Client: The target is the putative bacterial phosphotransferase IIA component SgcA: MINDIKWVQAQRKATDWRQAVEIATRPLVAYGAAQPCYVNGIIENTLNWGPYYLIAPGIALPHARPEQGANYNQVSITTLRTPVAFGNEECDPVWLLLCVSATDANAHILTIQRISQFIDSPQRLTAVGNASTDDALFALVSG

My starting antibody Fv is: VH: EVQLVESGGGLVQPGGSLRLSCAASEIRIFRRHMRWVRQAPGKGLEWVSDINSNGSTYYADSVKGRFSISRDNSKNTMYLQMSDLRAEDTAVYYCAREKGLILNVFDVWGQGTTVTVSS VL: DIQMTQSPASLSASVGDRVTISCQASQDIYKYLNWYQHKPGRAPKLLIFDATTLHTGVPSRFSGSGSGTHFTLTISSLQPEDIATYYCLQGDTPPLTFGGGTKVEIK

The two are predicted to dock like this:
């Protein structure tokens, strides 16, 4: 799922949900998993449909449709120093973002299944939230 | 799989009111994009109303101002409050749930509840 | 609003026949076209989403194809339990609109 530290961002600061999405998407764009326009796709979809990618309290899976700029299948992980509201009172505030680039619906479904297994451990989530550096966070998510 | 069960249908006179319920039996993690769809006798499926993940609501022109969609997350139940009912509102009403994280795909549907508006 | 036109409105075929149903969108919806099966007295059932992706539990005799404005649903070998009305639903642009349906019967 995450096999390189370049996909890992611990304790980033974001002032609002838009900036949080931009930050979480940044590694995917920087290393070519997604085109620069993918960020805009996520933001536009959020404005049109609400934060459909909030799956659990505090956890978001920002993503857009493949034609909005996905180049290859990849996930980035970002934790926020200060949690941010996305407009879903059951899941707000968000502190963990797993940004997904997937090239088709089947890849998207498989990625979501792996993420669901990852976040299904309260002990792991606590450790992830406490990781203060990219190295510390990478050690928890590499495997 | 999650099961959706509609209830609250029945026979009602024109101008009357009904409240439909859509009870979900699973999903304790977050709100979902939910939808009401109806099928009048001899007709195709017709969209009625949506409630999205942040609570925003949308209505077909034919029901705006008369129908109100809402959700009680503590009861895991969605509602459709129907007012000023007309003969053309006679239909089987289905609720549906979005597949989750895949936009605009509805994978779980209820069996439907029948509303008959007749004098 | 995007109009979805299905053809034919109805068809009859024998068990084992290959059946093809068409859906035309009034504008480009890329691949965001979903197929539903509806039997009287039953819940509508998702068959295919995003034009070609088979939903979990749907028999492999069902397949979808197309992109842009023209889409097809194919049943490779029609079975008695496939008697139903089939609907396309575009998932691209609100309001999310249905086609008029195609009623499939067995001779």
């Amino acid at each position: 799922m995450i096999n390189d530290i370049k996909w890992v961002q611990a304790q980033r600061k974001a002032t609002d949900w838009r900036q949080a999405v931009e930050i979480a998407t940044r590694p995917l764009v920087a290393y070519g998993a997604a085109q620069p326009c993918y960020v805009n796709g996520i933001i536009e979809n959020t404005l049109n449909w609400g934060p459909y990618y909030l799956i659990a309290p505090g956890i978001a899976l920002p993503h857009a449709r493949p034609e909005q700029g996905a180049n290859y299948n990849q996930v980035s992980i970002t934790t926020l120093r200060t949690p941010v509201a996305f407009g879903n009172e059951e899941c707000d505030p968000v502190w963990l973002l797993l940004c997904v680039s997937a090239t088709d619906a089947n890849a998207h479904i498989l990625t979501i299944q792996r993420i669901s297994q990852f976040i299904d451990s309260p002990q792991r989530l606590t450790a992830v939230g406490n990781a203060s550096t990219d190295d510390a966070l990478f050690a928890l998510v590499s495997g | 799989e999650v099961q959706l069960v509609e209830s609250g249908g029945g026979l009602v006179q024109p101008g009357g009111s009904l409240r439909l319920s859509c009870a979900a039996s699973e999903i304790r993690i977050f709100r979902r994009h939910m939808r009401w769809v109806r099928q009048a006798p001899g007709k195709g499926l017709e969209w009625v109303s949506d409630i999205n993940s942040n609570g925003s609501t949308y209505y077909a022109d034919s029901v705006k101002g008369r129908f109100s969609i809402s959700r009680d997350n503590s009861k895991n139940t969605m509602y459709l409050q129907m007012s000023d009912l007309r003969a053309e509102d006679t239909a089987v009403y289905y609720c549906a749930r979005e597949k989750g994280l895949i936009l605009n795909v509805f994978d779980v549907w209820g069996q439907g509840t029948t509303v008959t508006v007749s004098s | 609003d995007i109009q979805m036109t299905q053809s034919p409105a109805s068809l009859s075929a024998s068990v084992g026949d290959r059946v093809t149903i068409s859906c035309q969108a009034s504008q480009d919806i890329y691949k965001y076209l979903n197929w539903y099966q509806h039997k009287p007295g039953r819940a509508p059932k998702l068959l295919i989403f995003d034009a070609t992706t088979l939903h979990t539990g749907v028999p492999s005799r069902f397949s979808g194809s197309g992109s842009g404005t023209h889409f097809t649903l194919t049943i490779s070998s029609l079975q008695p339990e496939d008697i139903a009305t089939y609907y396309c639903l575009q998932g691209d642009t609100p309001p999310l609109t249905f086609g008029g349906g195609t009623k499939v019967e067995i001779k």

Where do they meet?

Consultant: The heavy-chain CDR-H3 loop lies across target Trp49, Tyr52, His63 and Ile112, while the light chain meets target Arg65, Glu67, Ala105 and Ile109. CDR-H1 reaches the target's acidic loop around Glu89. Numbering runs sequentially along each chain. All structures and outcomes here are computed predictions, with none measured in an assay.

Client: What does heavy-chain L101Y + N104Y do to binding?

Consultant: Predicted binding is reduced. In the template, meaning the best design so far, heavy-chain Leu101 nestles among target Tyr53, Ile55, His63 and Ile112, and heavy-chain Asn104 rests against target Trp49. Tyrosines may crowd these CDR-H3 positions, but the variant has no reliable placement to confirm that.

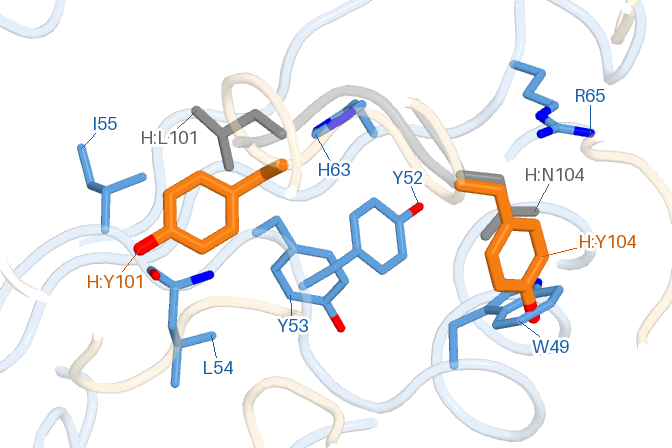
Heavy-chain L101Y + N104Y overlaid on the template's pose near target Trp49, Tyr53 and His63, with old side chains gray, new ones orange and target residues blue. Each close-up shows one of several predicted models, with close polar atoms joined by dashes; the description keeps to bonds found in a majority of the models.

Client: Which way does affinity move with heavy-chain N54L + L103Q?

Consultant: Downward, in the prediction. Heavy-chain Asn54 in CDR-H2 meets target Gly50, while heavy-chain Leu103 sits among target Asn45, Trp49, Tyr52 and Arg65. Polar glutamine may suit those aromatic surroundings poorly, though the variant's pose is uncertain and either substitution could be responsible.

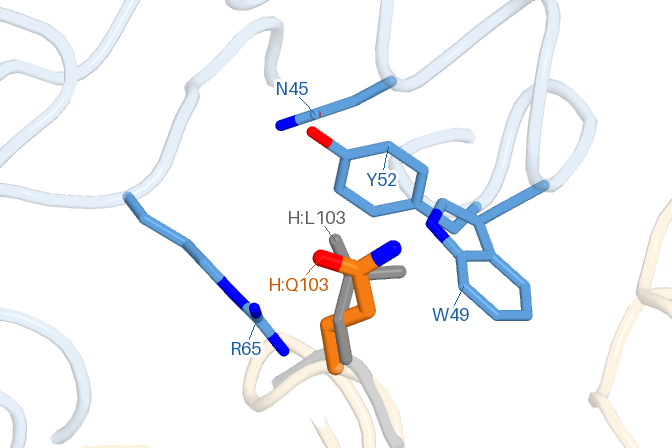
Heavy-chain L103Q overlaid on the template's pose beside target Asn45, Trp49, Tyr52 and Arg65.

Client: Does heavy-chain N52E + N104I with light-chain Y32F weaken or strengthen the grip?

Consultant: It is predicted to weaken it. Both heavy-chain asparagines contact target Trp49, and light-chain Tyr32 hydrogen-bonds to target Glu67. Phenylalanine lacks the hydroxyl for such a bond, and glutamate would bring charge beside the tryptophan. Without a dependable pose, these remain possible causes.

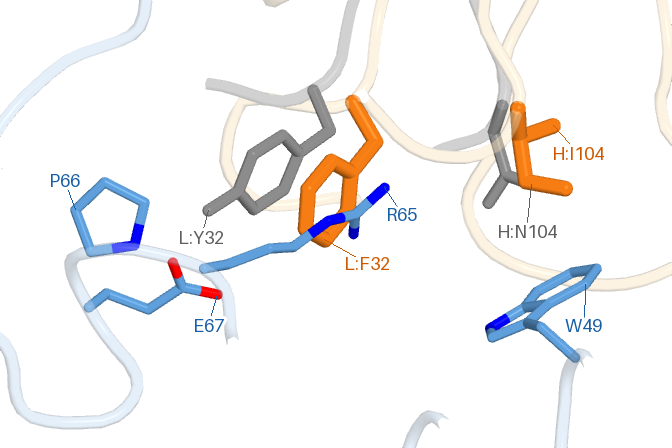
Light-chain Y32F and heavy-chain N104I overlaid on the template's pose near target Trp49, Arg65 and Glu67.

Client: Is binding lower or higher after heavy-chain I29V + R31V + S53F?

Consultant: Lower, as modelled. In the template, heavy-chain Ile29 has no steady contact, Arg31 forms a salt bridge with target Glu89, and heavy-chain Ser53 skims target Trp49 through Tyr52. Valine cannot offer polar bonds from its side chain, and phenylalanine may be too bulky, but the new contacts are unresolved.

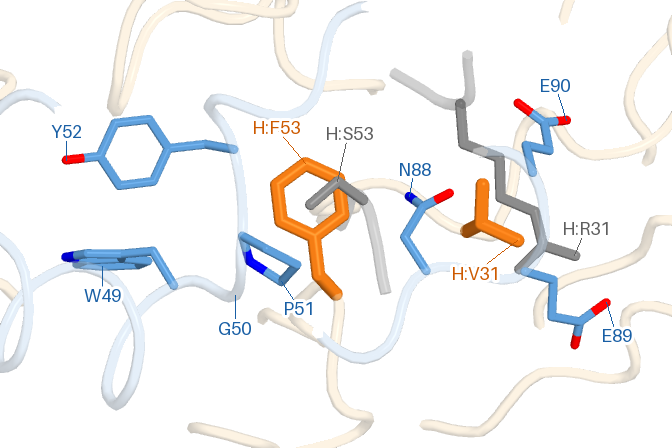
Heavy-chain S53F and R31V near target Trp49, Pro51 and Glu89.

Client: Summarise the effect of heavy-chain L103V with light-chain L96V.

Consultant: Reduced binding is expected. Both leucines lie by target Trp49, the light-chain one only grazing it. Shorter valine may fail to fill the heavy-chain leucine's space beside target Tyr52 and Arg65, although the variant cannot be placed with confidence. The starting design remains the template.

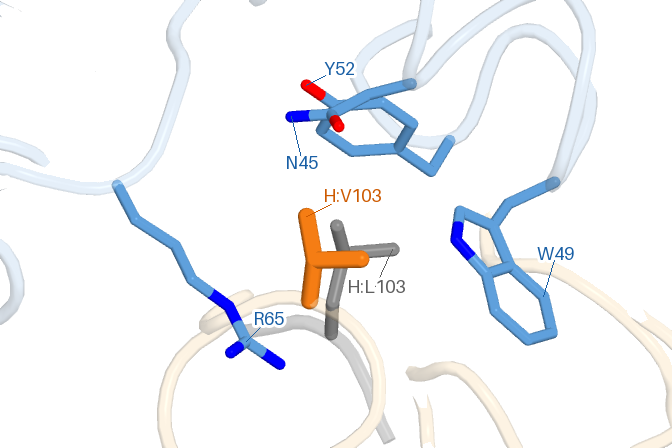
Heavy-chain L103V beside target Asn45, Trp49, Tyr52 and Arg65.

Client: Where does affinity go with heavy-chain G100Q and light-chain K31V?

Consultant: Sharply upward, by prediction, and this becomes the template. Heavy-chain Gly100 has no steady contact, whereas glutamine reaches from CDR-H3 to hydrogen-bond with the backbone of target Ile55. Light-chain Lys31 only brushes target Thr103 and Asp104, and valine makes no lasting contact. The new bond is a plausible contributor, but neither substitution is tested alone.

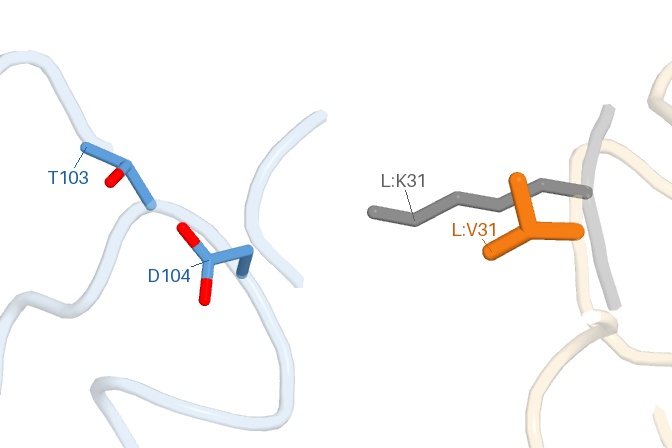
Light-chain K31V near target Thr103 and Asp104.

Client: Does heavy-chain L101Y with light-chain Y32T loosen or tighten the hold?

Consultant: It loosens it greatly in the model. Tyrosine again replaces the leucine fitted against target His63 and Ile112. Threonine removes the light-chain ring that lies along target Arg65, and is probably too short to bond with target Glu67. No trustworthy pose emerges to separate these effects.

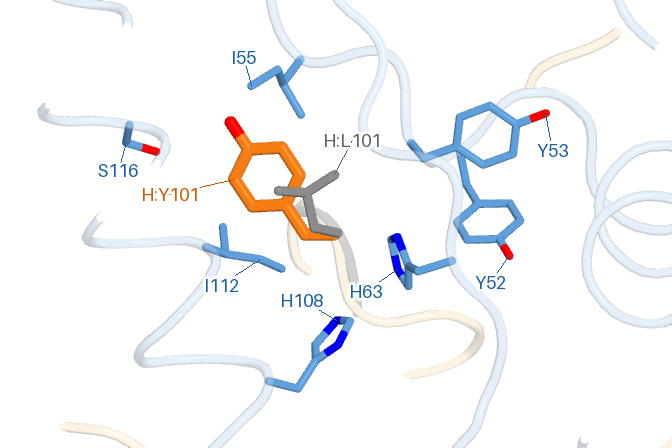
Heavy-chain L101Y among target Tyr53, Ile55, His63 and Ile112.

Client: Is binding higher or lower with heavy-chain F30S + N54K + N104D?

Consultant: Much lower, the prediction says. In the template, heavy-chain Phe30 lies against target Asn88 and Glu89, and the two heavy-chain asparagines meet target Gly50 and Trp49. Serine gives up the ring, while lysine and aspartate bring charges that may be costly to bury. That is inference, since the variant's position is unclear.

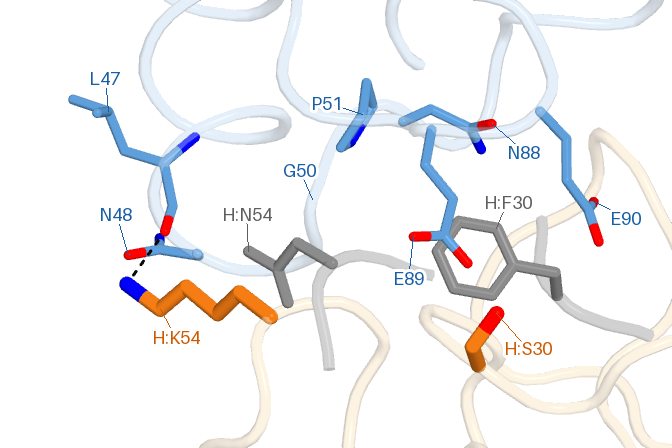
Heavy-chain N54K and F30S near target Gly50, Pro51, Asn88 and Glu89.

Client: What is the consequence of heavy-chain R31S?

Consultant: Enhanced predicted binding, so it is carried forward. Heavy-chain Arg31, which in this template pairs with target Glu90, gives way to a serine with a backbone hydrogen bond to target Asn88. Heavy-chain Arg28 also loses its salt bridge to target Glu90. This lone substitution suggests that a close fit against the acidic loop matters more than opposite charge.

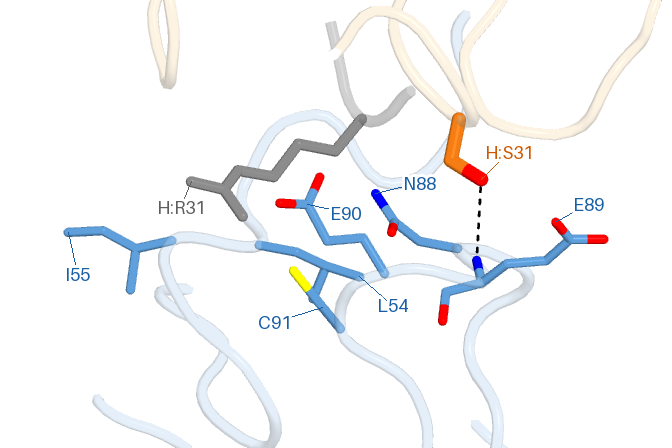
Heavy-chain R31S beside target Asn88, Glu89 and Glu90.

Client: In which direction does heavy-chain N52L + Y58K move affinity?

Consultant: Upward, as computed, and both CDR-H2 substitutions join the template. Leucine keeps the asparagine's contact with target Trp49 and offers a more hydrophobic surface. Lysine preserves the tyrosine's hydrogen bond to the target Asn48 backbone and also leans on that tryptophan. Heavy-chain Ser31 and Ser53 gain hydrogen bonds to target Glu90 and Asn88 respectively, and heavy-chain Asn54 shifts from target Gly50 to Pro51. The gain belongs to the pair.

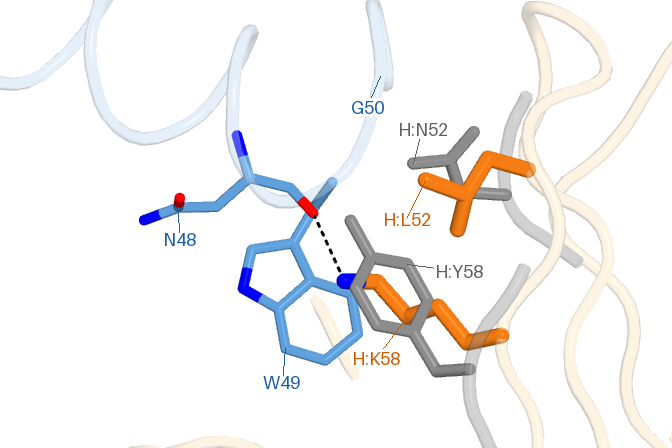
Heavy-chain N52L + Y58K beside target Asn48, Trp49 and Gly50.

Client: Does heavy-chain E98Q + N104G with light-chain F49W strengthen or weaken the grip?

Consultant: It strengthens the predicted grip, giving a new template. The light-chain framework tryptophan covers target Ala105 as well as Ile109, which the phenylalanine already meets. Heavy-chain Gln98 sheds a charge and still only skims target Tyr52, while heavy-chain Gly104 largely withdraws from target Trp49.

Elsewhere, heavy-chain Ile29 gains target Pro57 and Cys91, and the heavy-chain Phe30 backbone bonds to target Glu90. Heavy-chain Lys58 loses its contacts, and heavy-chain Asn73 its bond to that glutamate. Extra room at heavy-chain position 104 might let the loops settle, but no single substitution can take the credit.

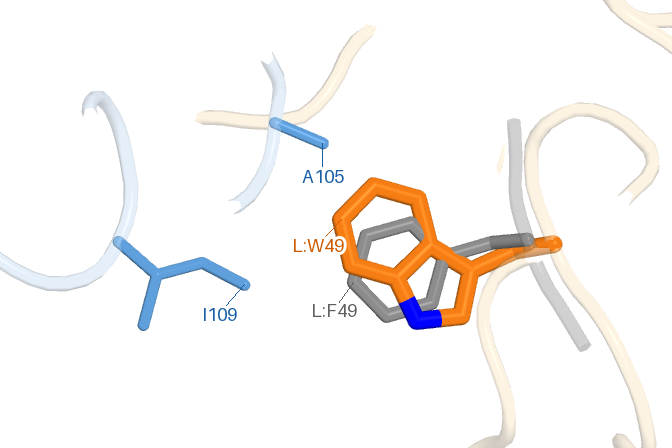
Light-chain F49W beside target Ala105 and Ile109.

Client: Is binding lower or higher after light-chain T53Y?

Consultant: Neither; the prediction is essentially the same, so the template stays. The CDR-L2 threonine grazes target Ala105 and tyrosine sits more fully against it, but extra contact here apparently adds little.

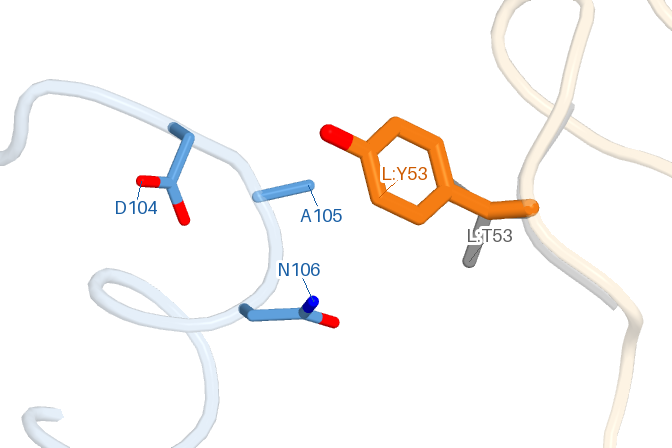
Light-chain T53Y near target Asp104, Ala105 and Asn106.

Client: Summarise what light-chain L96S does.

Consultant: Predicted binding is about unaltered, and the template keeps leucine. That CDR-L3 residue now rests against target Trp49, which serine hardly reaches. Light-chain Pro94 gains contact with target Asn48, while heavy-chain Asn73 loses its packing against target Glu89. These shifts may offset one another, or the leucine may contribute little.

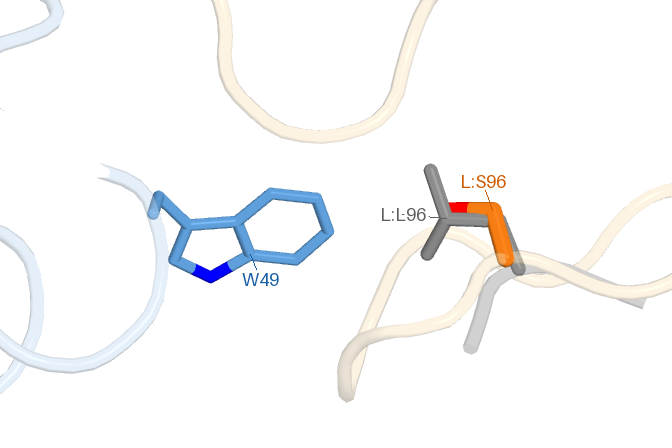
Light-chain L96S beside target Trp49.

Client: Which way does affinity go with heavy-chain I29T + L101D?

Consultant: Downward, in the model. Threonine loses the isoleucine's hold on target Ala56, Pro57, Glu90 and Cys91, and heavy-chain Phe30 and Ser31 lose hydrogen bonds to the acidic loop. Aspartate keeps the leucine's backbone bond to target His63 and its contact with Ile112, but loses target Tyr53. Both substitutions put polar groups in largely hydrophobic surroundings, a likely cost.

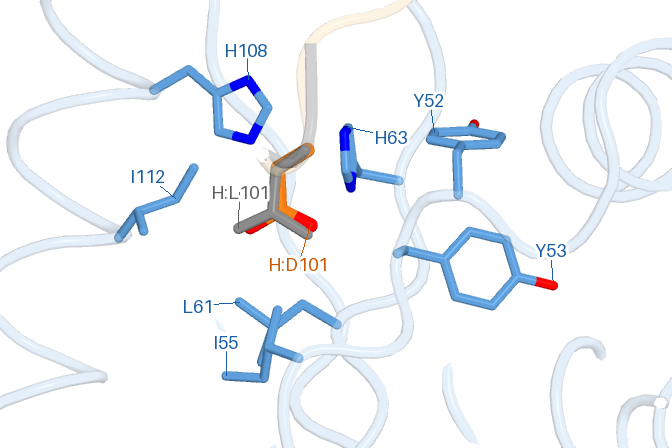
Heavy-chain L101D among target Tyr53, His63 and Ile112.

Client: Does heavy-chain I29V + S31R weaken or strengthen the hold?

Consultant: It is expected to weaken it. Valine, though hydrophobic, also loses the isoleucine's contacts, suggesting that length matters. Arginine bonds to the target Ile55 backbone, meets Glu90 and Cys91, and keeps the backbone bond to target Asn88, but gives up serine's other hydrogen bonds. Heavy-chain Phe30 and Asn73 lose bonds to the acidic loop too. This fits the earlier preference for serine, though valine may share the blame.

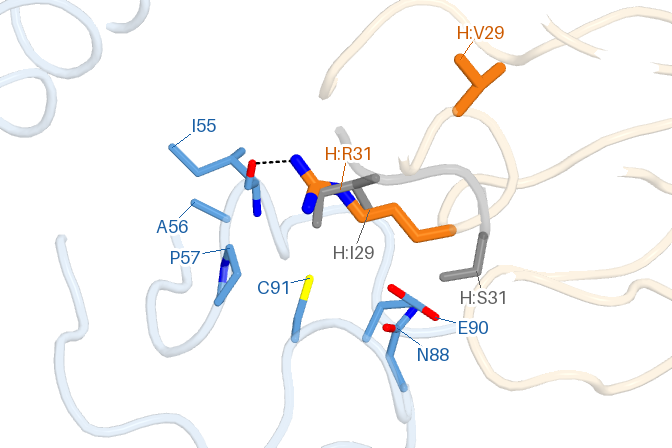
Heavy-chain S31R and I29V near target Ile55, Pro57, Asn88 and Glu90.

Client: Is binding higher or lower with heavy-chain S53G + G104E?

Consultant: Far lower, by prediction. Glycine keeps the serine's backbone bond to target Asn88 but loses its bond to the target Pro51 backbone. Glutamate presses against target Trp49, where the template's glycine leaves room. Heavy-chain Ile29 loses target Pro57, Glu90 and Cys91, although heavy-chain Arg28 regains a salt bridge to Glu90. Crowding or buried charge may shift the loops, but the substitutions are not separated.

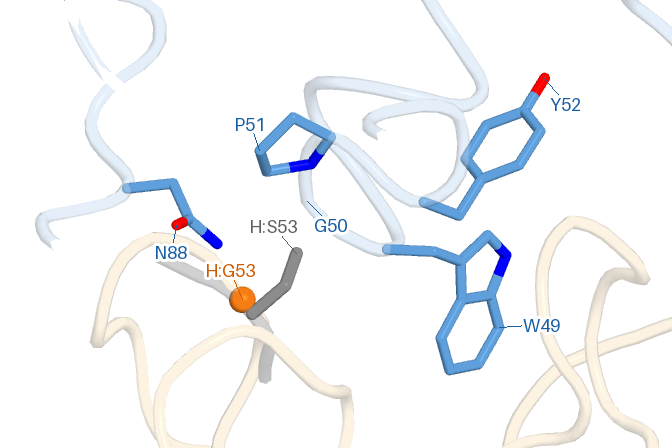
Heavy-chain S53G near target Pro51, Tyr52 and Asn88.

Client: Which design comes out best overall?

Consultant: The one carrying heavy-chain R31S + N52L + Y58K + E98Q + G100Q + N104G and light-chain K31V + F49W. It is predicted to bind far better than the start, with a confidently modelled interface, although heavy-chain Gln100 no longer shows its bond to target Ile55.

Its sequence is: VH: EVQLVESGGGLVQPGGSLRLSCAASEIRIFSRHMRWVRQAPGKGLEWVSDILSNGSTKYADSVKGRFSISRDNSKNTMYLQMSDLRAEDTAVYYCARQKQLILGVFDVWGQGTTVTVSS VL: DIQMTQSPASLSASVGDRVTISCQASQDIYVYLNWYQHKPGRAPKLLIWDATTLHTGVPSRFSGSGSGTHFTLTISSLQPEDIATYYCLQGDTPPLTFGGGTKVEIK

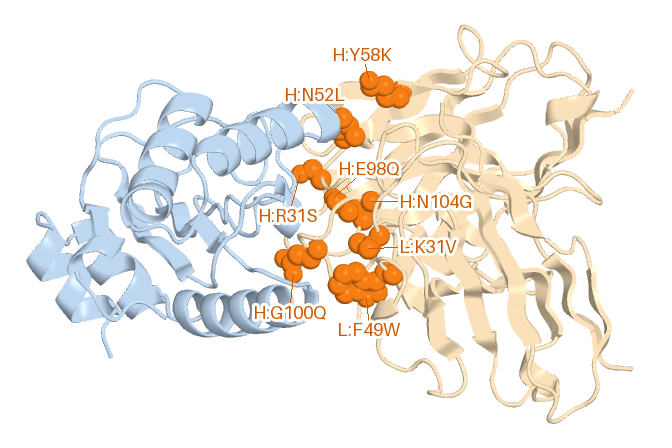
The whole final complex, with the target pale blue, the binder pale orange and side chains that differ from the start as orange spheres.

Client: So what does this target want from a binder?

Consultant: The predictions favor leucines at heavy-chain positions 52, 101 and 103, covering target Trp49, Tyr52, Tyr53 and Ile112, and isoleucine at heavy-chain 29, against target Pro57 and Cys91. At the target's Asn88 to Glu90 loop they favor small hydrogen-bonding residues, as in heavy-chain Ser31 and Ser53. The best design also has glutamine at heavy-chain 100 and glycine at 104. Light-chain Tyr32 and Asp92 supply a hydrogen bond to target Glu67 and a salt bridge to target Arg65 respectively, and light-chain Trp49 covers target Ala105 and Ile109.

They disfavor arginine at heavy-chain 31. Less certainly, because these substitutions come in combinations, they disfavor shortening heavy-chain Ile29, replacing heavy-chain Leu101, Leu103 or light-chain Tyr32, and putting bulk or acid at heavy-chain 104. Light-chain positions 53 and 96 appear tolerant of the changes tried.